The target is a chloroplastic pentatricopeptide repeat-containing protein from Sesamum radiatum, possibly a single domain of it: MISAYSKYGSVESAKELYDQMAEKDLLLYNAMIACFAQNNRAKEALQLFDEMLKPNANVQPDKMTLASAISACSQLGDSKYGTWIETYMRELGIGMDDHLATSFIDLYAKCGNIDKAHELFKSLQKGI

The starting design is a 71-residue minibinder: SSARARYLILSIKILIIVFGHPAAARFWSRAAMRRALRYMERRYRRLRGGMSPGERRETRELLRILREIVQ

Predicted complex (target, then binder):
């Protein structure tokens, strides 16, 4: 059963399948970025996110894309790229939901930006 | 066509791997997973008339597995 292989073999199996596909849509990009982030391969997750941002990819990131990319930034401690992603999200008009906000809070806290993390956390509680 | 059937089969296999991972809930809401399942089911319904019996059998099995994961 494919679902029984969730860790190391599953990532390589998923990548092998993905590489066979001639076209990639938003769902497949999101699936593979999340797959890399789930398996502690943050650099590969961000490399794929970068590919998705190129004009010739013909897809636009959504909330799930950004959550996975921010998770990868958190794993690497890359607050600069994470801040860039937040700005990009706002330029796209993508709203901050609870899941995405949690991802940013984790990033900022791990990178030592406690004030920003706390500010965002308070904003999330007020929206409840 | 066989190419579209293969694309669908590979797409579902990838989703099974990704959604079946213990950490999947950190990245995907239950609603998002169900939307992806429905999307794959719609694609199957559109393509099944042009698929071989073997392709239909494999796709139905994969969709059943994916459905169980996202329930």
């Amino acid at each position: 059963m494919i679902s029984a292989y969730s860790k190391y073999g599953s990532v390589e199996s998923a990548k092998e399948l993905y590489d066979q596909m001639a076209e990639k849509d938003l769902l497949l990009y999101n699936a593979m970025i999340a797959c890399f982030a789930q398996n502690n391969r943050a650099k590969e997750a961000l490399q794929l996110f970068d590919e998705m941002l190129k004009p010739n990819a013909n897809v636009q990131p959504d909330k799930m894309t950004l959550a996975s990319a921010i998770s990868a930034c958190s794993q690497l401690g890359d607050s600069k790229y994470g801040t860039w992603i937040e700005t990009y999200m706002r330029e796209l008009g993508i709203g901050m939901d609870d899941h995405l906000a949690t991802s940013f809070i984790d990033l900022y806290a791990k990178c030592g930006n406690i004030d920003k993390a706390h500010e965002l956390f308070k904003s999330l509680q007020k929206g409840i | 066509s066989s190419a579209r059937a293969r694309y669908l089969i590979l797409s579902i296999k990838i989703l099974i791997i990704v959604f079946g991972h213990p950490a999947a809930a950190r990245f995907w809401s239950r609603a998002a997973m169900r939307r992806a399942l429905r999307y794959m089911e719609r694609r199957y319904r559109r393509l099944r008339g042009g698929m071989s019996p073997g392709e239909r059998r494999e796709t139905r099995e994969l969709l059943r597995i994916l459905r169980e994961i996202v329930q």

The site is mostly helical, taking in the target's Ser13 to Gln20 and Leu27 to Asn39, the loop between them, and Met64, Ser68, Ser71 and His99. The binder meets it with its first helix, a loop and part of its second helix. All structures and all effects on binding described here are computed, not measured. Each trial makes one change to the template, meaning the best design so far.

Trial 1 puts isoleucine in place of the binder's Val18, a first-helix residue that rests against the target's Ala31 and Cys35 and hydrogen-bonds through its backbone to Gln38. The variant's affinity probably sinks far below the template's. Ile18 still touches Ala31 and Cys35, but the hydrogen bond goes, as do the binder's contacts from Leu15 to Leu27 and from Ala32 to Met64. The spot seems too tight for an extra carbon.

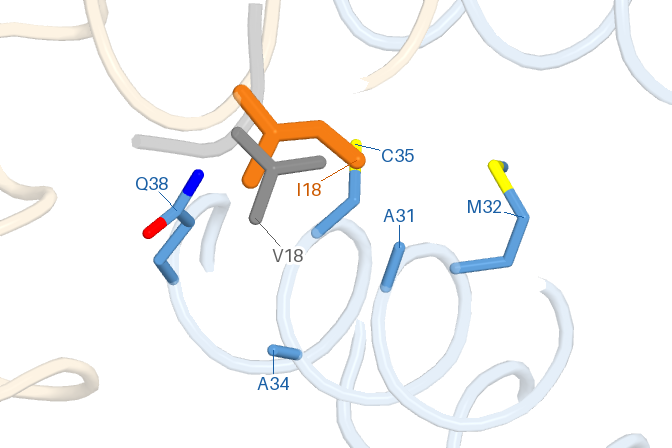
Isoleucine (orange) in place of Val18 (gray), with the target's Ala31, Cys35, Gln38 and neighbors in blue. Each close-up shows one of several predicted models, with close polar atoms joined by dashes; only those that persist from model to model count as bonds in the text.

Trial 2 puts isoleucine in place of Arg6, which hydrogen-bonds from the first helix to the target's Gln20. Predicted affinity goes down. Ile6 makes no lasting contact, and the binder's Leu15 again leaves Leu27. A short hydrocarbon side chain presumably cannot replace arginine's long polar reach.

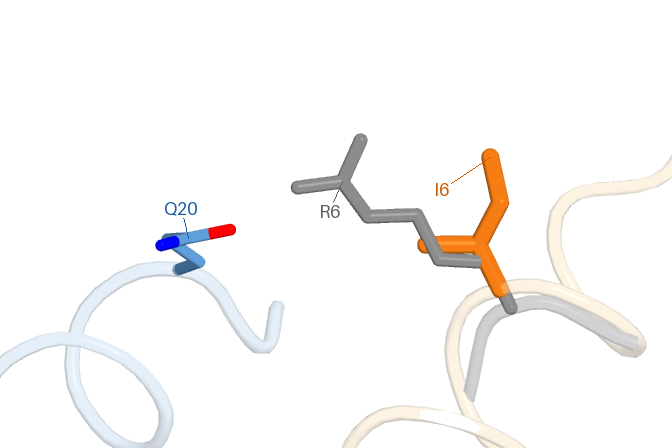
Isoleucine in place of Arg6, with the target's Gln20.

Trial 3 tests serine in place of Ala24, a binder loop residue that only grazes the target's Gln38. The prediction classes this mutant as affinity-reducing. Ser24 grazes Gln38 just as alanine does, so the contacts do not explain the loss.

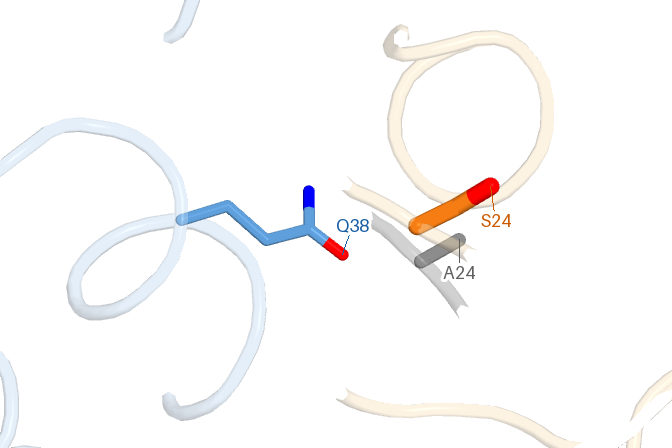
Serine in place of Ala24, with the target's Gln38.

Trial 4 puts leucine in place of Gly20, which ends the first helix and has no lasting target contact. Affinity probably falls below the template's. Leu20 reaches the target's Ile2 and Tyr5, while the binder's Trp28 loses Asn30. The new packing may not make up for a shift in the neighboring loop.

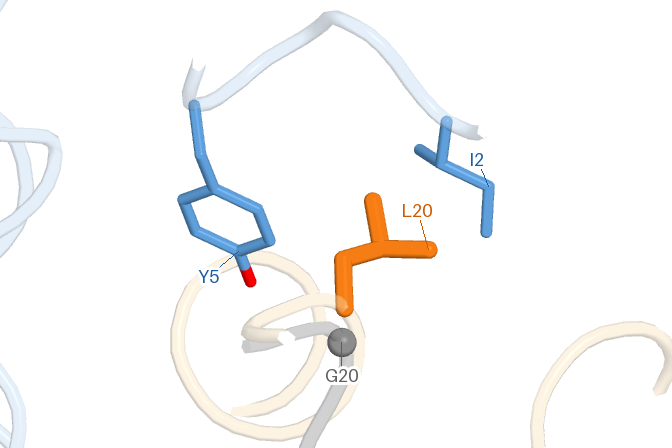
Leucine in place of Gly20, with the target's Ile2 and Tyr5.

Trial 5 tests phenylalanine in place of Tyr7, a first-helix residue lying against the target's Met21, Glu23 and Leu28 and hydrogen-bonding to the Glu23 backbone. Predicted affinity drops. Phe7 keeps the packing but lacks the hydroxyl for that bond, the likely cost. The bond from the binder's Val18 to Gln38 also disappears.

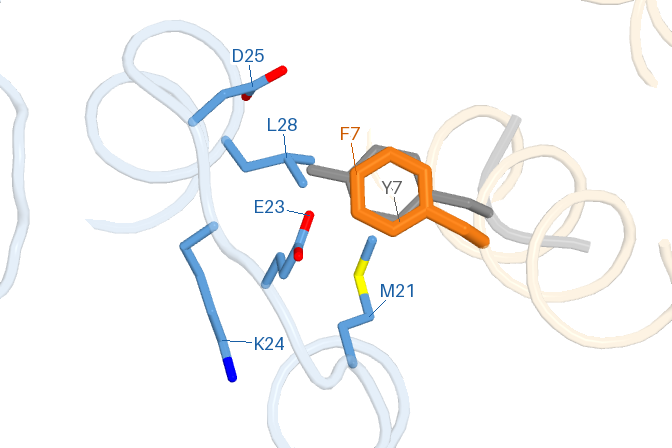
Phenylalanine in place of Tyr7, with the target's Met21, Glu23 and Leu28.

Trial 6 puts lysine in place of Leu10, which touches the target's Met21 from the first helix. The mutant is predicted to be affinity-enhancing, and it becomes the template. Lys10 lies along Leu17, Gln20 and Met21 and hydrogen-bonds to Gln20. Its hydrocarbon stem and charged tip appear to suit a patch that is part greasy and part polar.

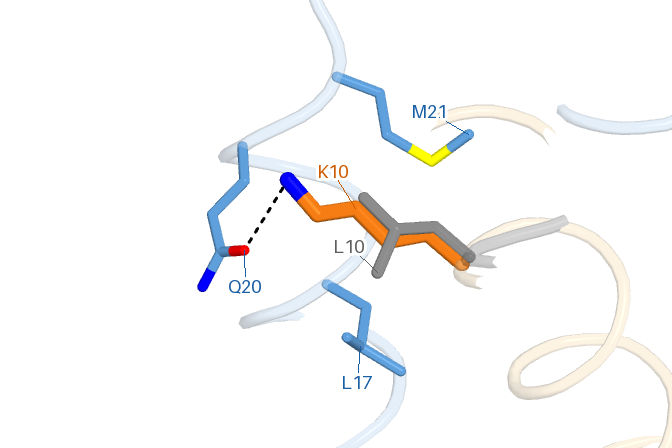
Lysine in place of Leu10, with the target's Leu17, Gln20 and Met21.

Trial 7 tests arginine in place of that Lys10, with its contacts to the target's Leu17, Gln20 and Met21. Affinity probably stays level with the template's, and lysine is kept. Arg10 reproduces the packing and the hydrogen bond to Gln20, suggesting that either long, basic side chain serves.

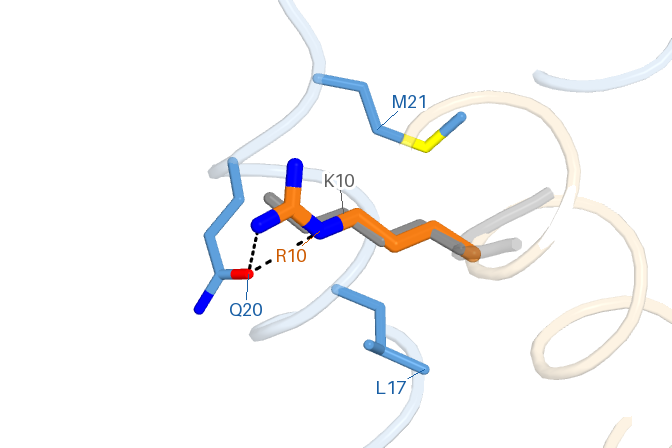
Arginine in place of Lys10, with the target's Leu17, Gln20 and Met21.

Trial 8 puts methionine in place of Phe27, a binder loop residue nestled among the target's Ala34, Ala37, Gln38, Ser68 and Ser71. Predicted affinity goes down. Met27 loses both serines and the binder's Val18 loses its bond to Gln38, although its Leu62 picks up Tyr8. A slim, flexible chain probably fills this hollow less well than a flat ring.

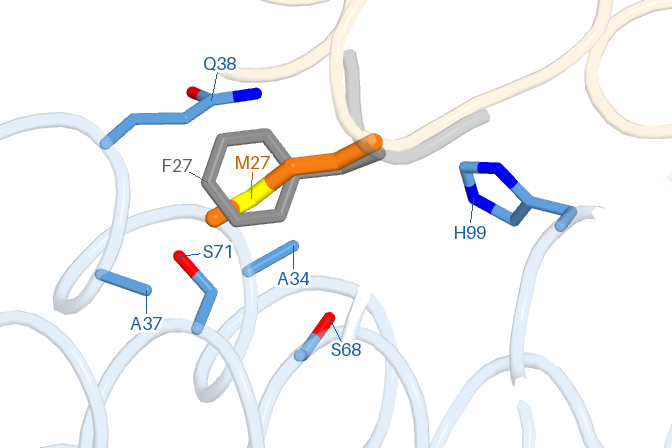
Methionine in place of Phe27, with the target's Ala34, Ala37, Gln38, Ser68 and Ser71.

Trial 9 returns to the binder's Gly20, still without a steady partner, and puts tyrosine in its place. The mutant is classed as affinity-neutral in the prediction, so glycine stays. Tyr20 meets the target's Tyr5, and the binder's Leu62 gains Tyr8 while its Ile17 loses Gly9. As with leucine, added contact here brings no net gain, though why tyrosine is better tolerated is unclear.

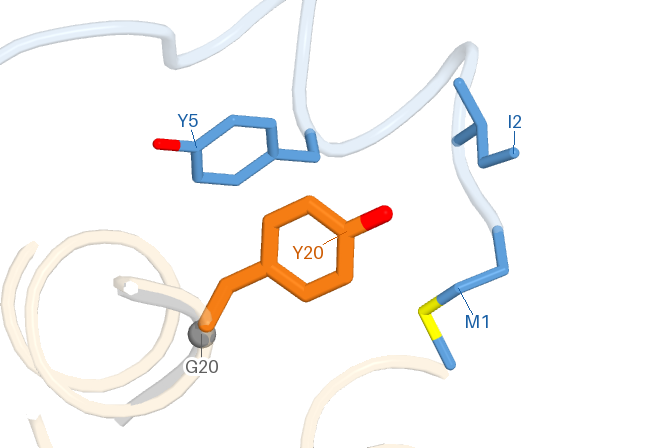
Tyrosine in place of Gly20, with the target's Met1, Ile2 and Tyr5.

Trial 10 tests arginine in place of Lys13, which leans on the target's Leu17 from the first helix. Affinity probably matches the template's, and the change is not kept. Arg13 makes the same contact, likely through the hydrocarbon stem that both residues share.

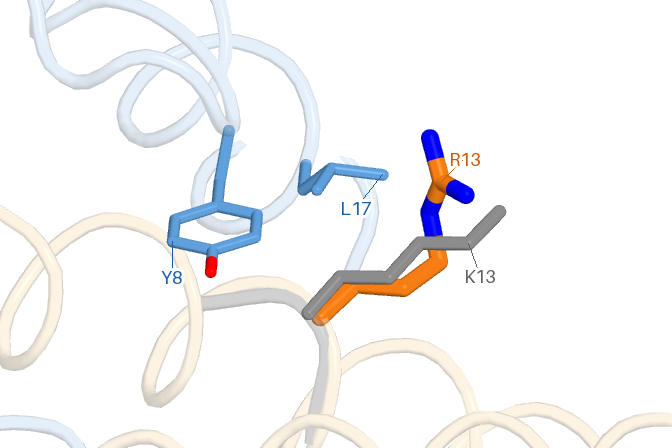
Arginine in place of Lys13, with the target's Tyr8 and Leu17.

Trial 11 puts phenylalanine in place of Leu15, a first-helix residue touching the target's Leu27. Predicted affinity falls. Phe15 adds Ala31, but the binder's Phe27 loses Ala34, its Trp28 loses Leu27 and its Ile17 loses Gly9. The larger ring seems to wedge its neighbors away from the target.

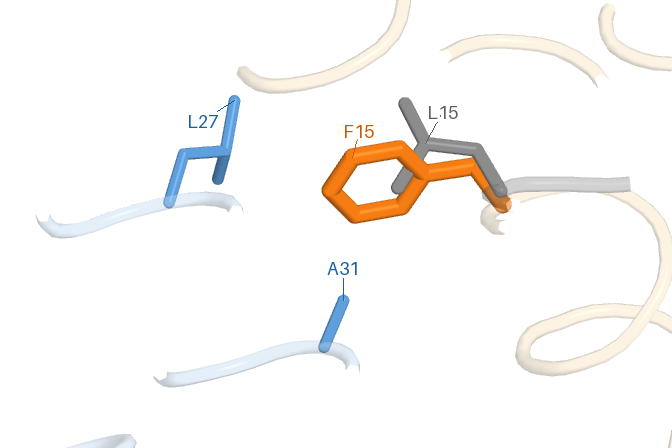
Phenylalanine in place of Leu15, with the target's Leu27 and Ala31.

Trial 12 tests tryptophan in place of Phe27, in the hollow formed by the target's Ala34, Ala37, Gln38, Ser68 and Ser71. The computed result marks this mutant as affinity-reducing. Trp27 keeps all those partners, and the binder's Tyr7 and Leu62 gain Leu28 and Tyr8, respectively. Yet the bond from Val18 to Gln38 is lost, as it is with methionine, so phenylalanine's shape may be what lets the loop and helix seat together.

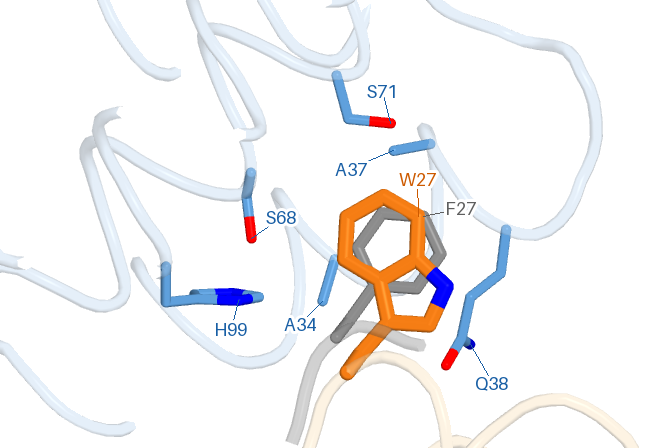
Tryptophan in place of Phe27, with the target's Ala34, Ala37, Gln38, Ser68 and Ser71.

Trial 13 puts glutamate in place of Tyr7, which in this template touches the target's Met21 and Glu23 and bonds to the Glu23 backbone. Affinity probably stays level, and tyrosine remains. Glu7 keeps Met21 and bonds to the Ala22 backbone instead. Elsewhere, the binder's Leu62 gains Tyr8 and its His21 loses a hydrogen bond to Asn39. Taken with the phenylalanine result, this suggests that a bond to the target's loop backbone matters more than the ring.

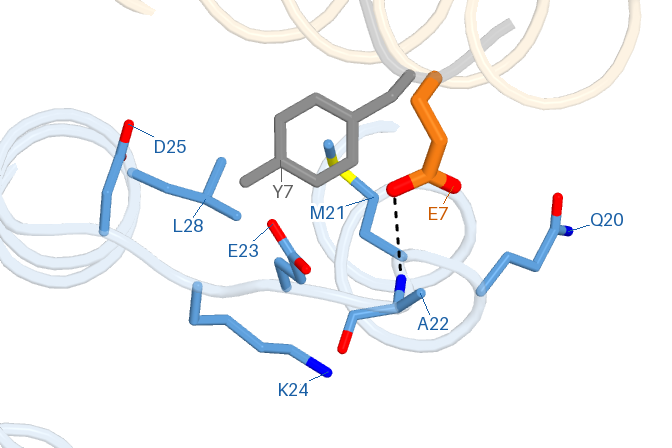
Glutamate in place of Tyr7, with the target's Met21, Ala22 and Glu23.

Trial 14 tests tyrosine in place of Ser11, a first-helix residue that just brushes the target's Met21. Predicted affinity goes up, and the variant becomes the template. Tyr11 lies against Met21, Asp25, Leu27 and Leu28, hydrogen-bonding to Asp25 and the Leu28 backbone. The binder's Tyr39 also gains a bond to Asp25, while its Ile17 loses Gly9. The ring likely fills space that serine leaves empty, and its hydroxyl finds polar partners at the far end.

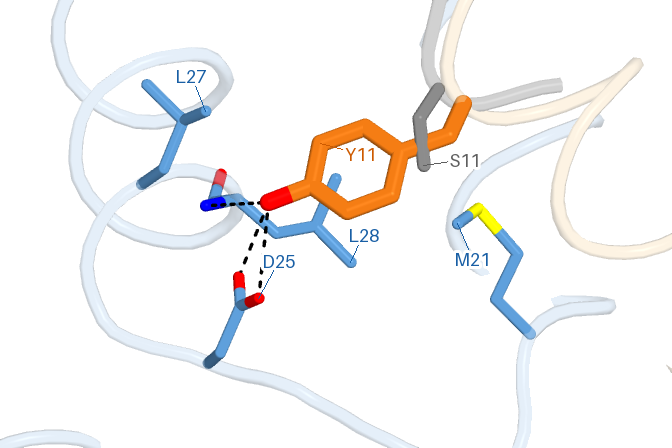
Tyrosine in place of Ser11, with the target's Met21, Asp25, Leu27 and Leu28.

Trial 15 again puts glutamate in place of Tyr7, now beside Tyr11. Tyr7 still touches the target's Met21 and Glu23 and bonds to the Glu23 backbone. The prediction rates the mutant affinity-neutral, so the template stands. Glu7 touches Met21 and Ala22 and bonds to the Ala22 backbone. The binder's Lys10 switches its bond to the Gln20 backbone, and its Ile14 loses Met32. Once more, one link to the loop seems to stand in for another.

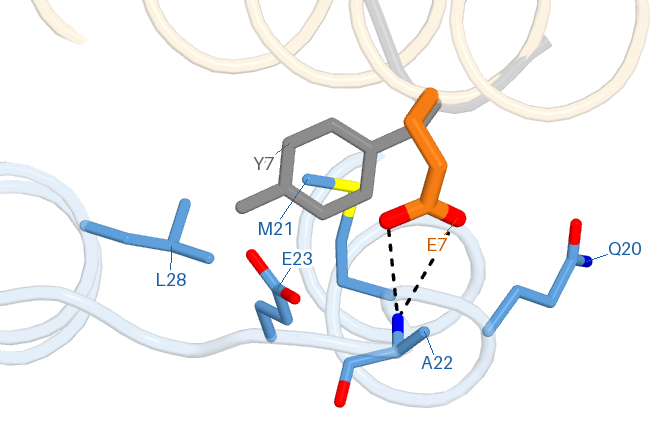
Glutamate in place of Tyr7, with the target's Gln20, Met21, Ala22 and Glu23.

Trial 16 tests glutamine in place of Arg26, a binder loop residue whose backbone hydrogen-bonds to the target's His99. Affinity probably stays level with the template's, and arginine is kept. Gln26 only skims His99, which suggests that this peripheral bond contributes little.

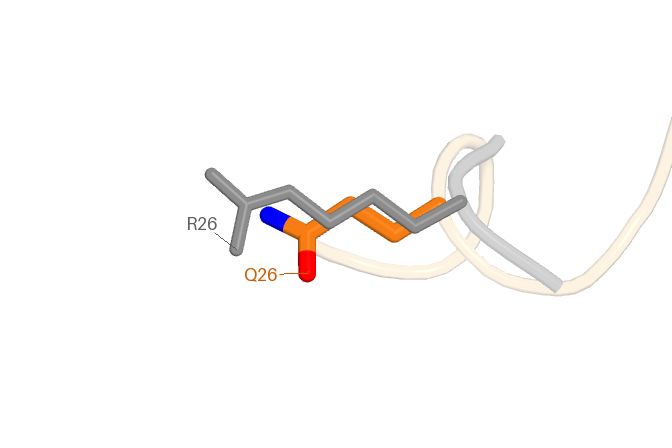
Glutamine in place of Arg26, with no target residue close enough to be drawn.

The best design carries lysine in place of Leu10 and tyrosine in place of Ser11. Its interface is modelled with confidence, and it is predicted to bind far better than the starting design: SSARARYLIKYIKILIIVFGHPAAARFWSRAAMRRALRYMERRYRRLRGGMSPGERRETRELLRILREIVQ

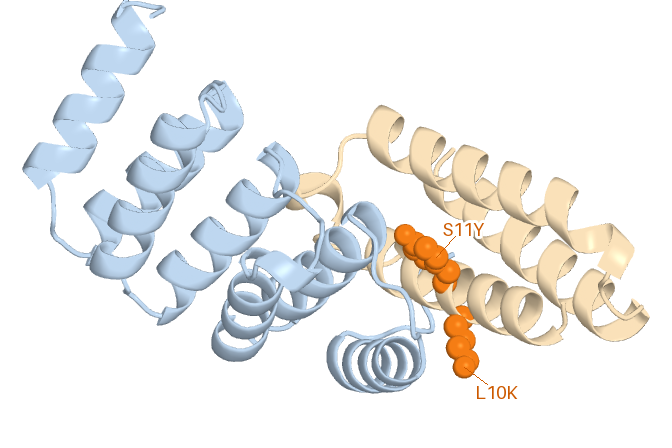
The final complex, with the target in pale blue, the binder in pale orange, and the changed side chains, Lys10 and Tyr11, as orange spheres.

Against this target, the predictions favor side chains that both pack and hydrogen-bond around the target's Gln20 to Leu28. On the binder, that means lysine or arginine at position 10, tyrosine at 11, and tyrosine or glutamate at 7 to reach the loop backbone. Arginine at 6 is preferred to isoleucine, and either lysine or arginine serves at 13.

Along the target's Leu27 to Gln38, the predictions favor a close fit: leucine at binder position 15, valine at 18 with its backbone bond to Gln38, and phenylalanine at 27. The binder's Ile14, Ile17, Trp28 and Tyr39 also make broad or polar contacts in the model, though none is varied here. The changes to avoid are extra bulk at 15 and above all at 18, methionine or tryptophan at 27, serine at 24, leucine at 20, and removing the hydrogen-bonding group at 6 or 7.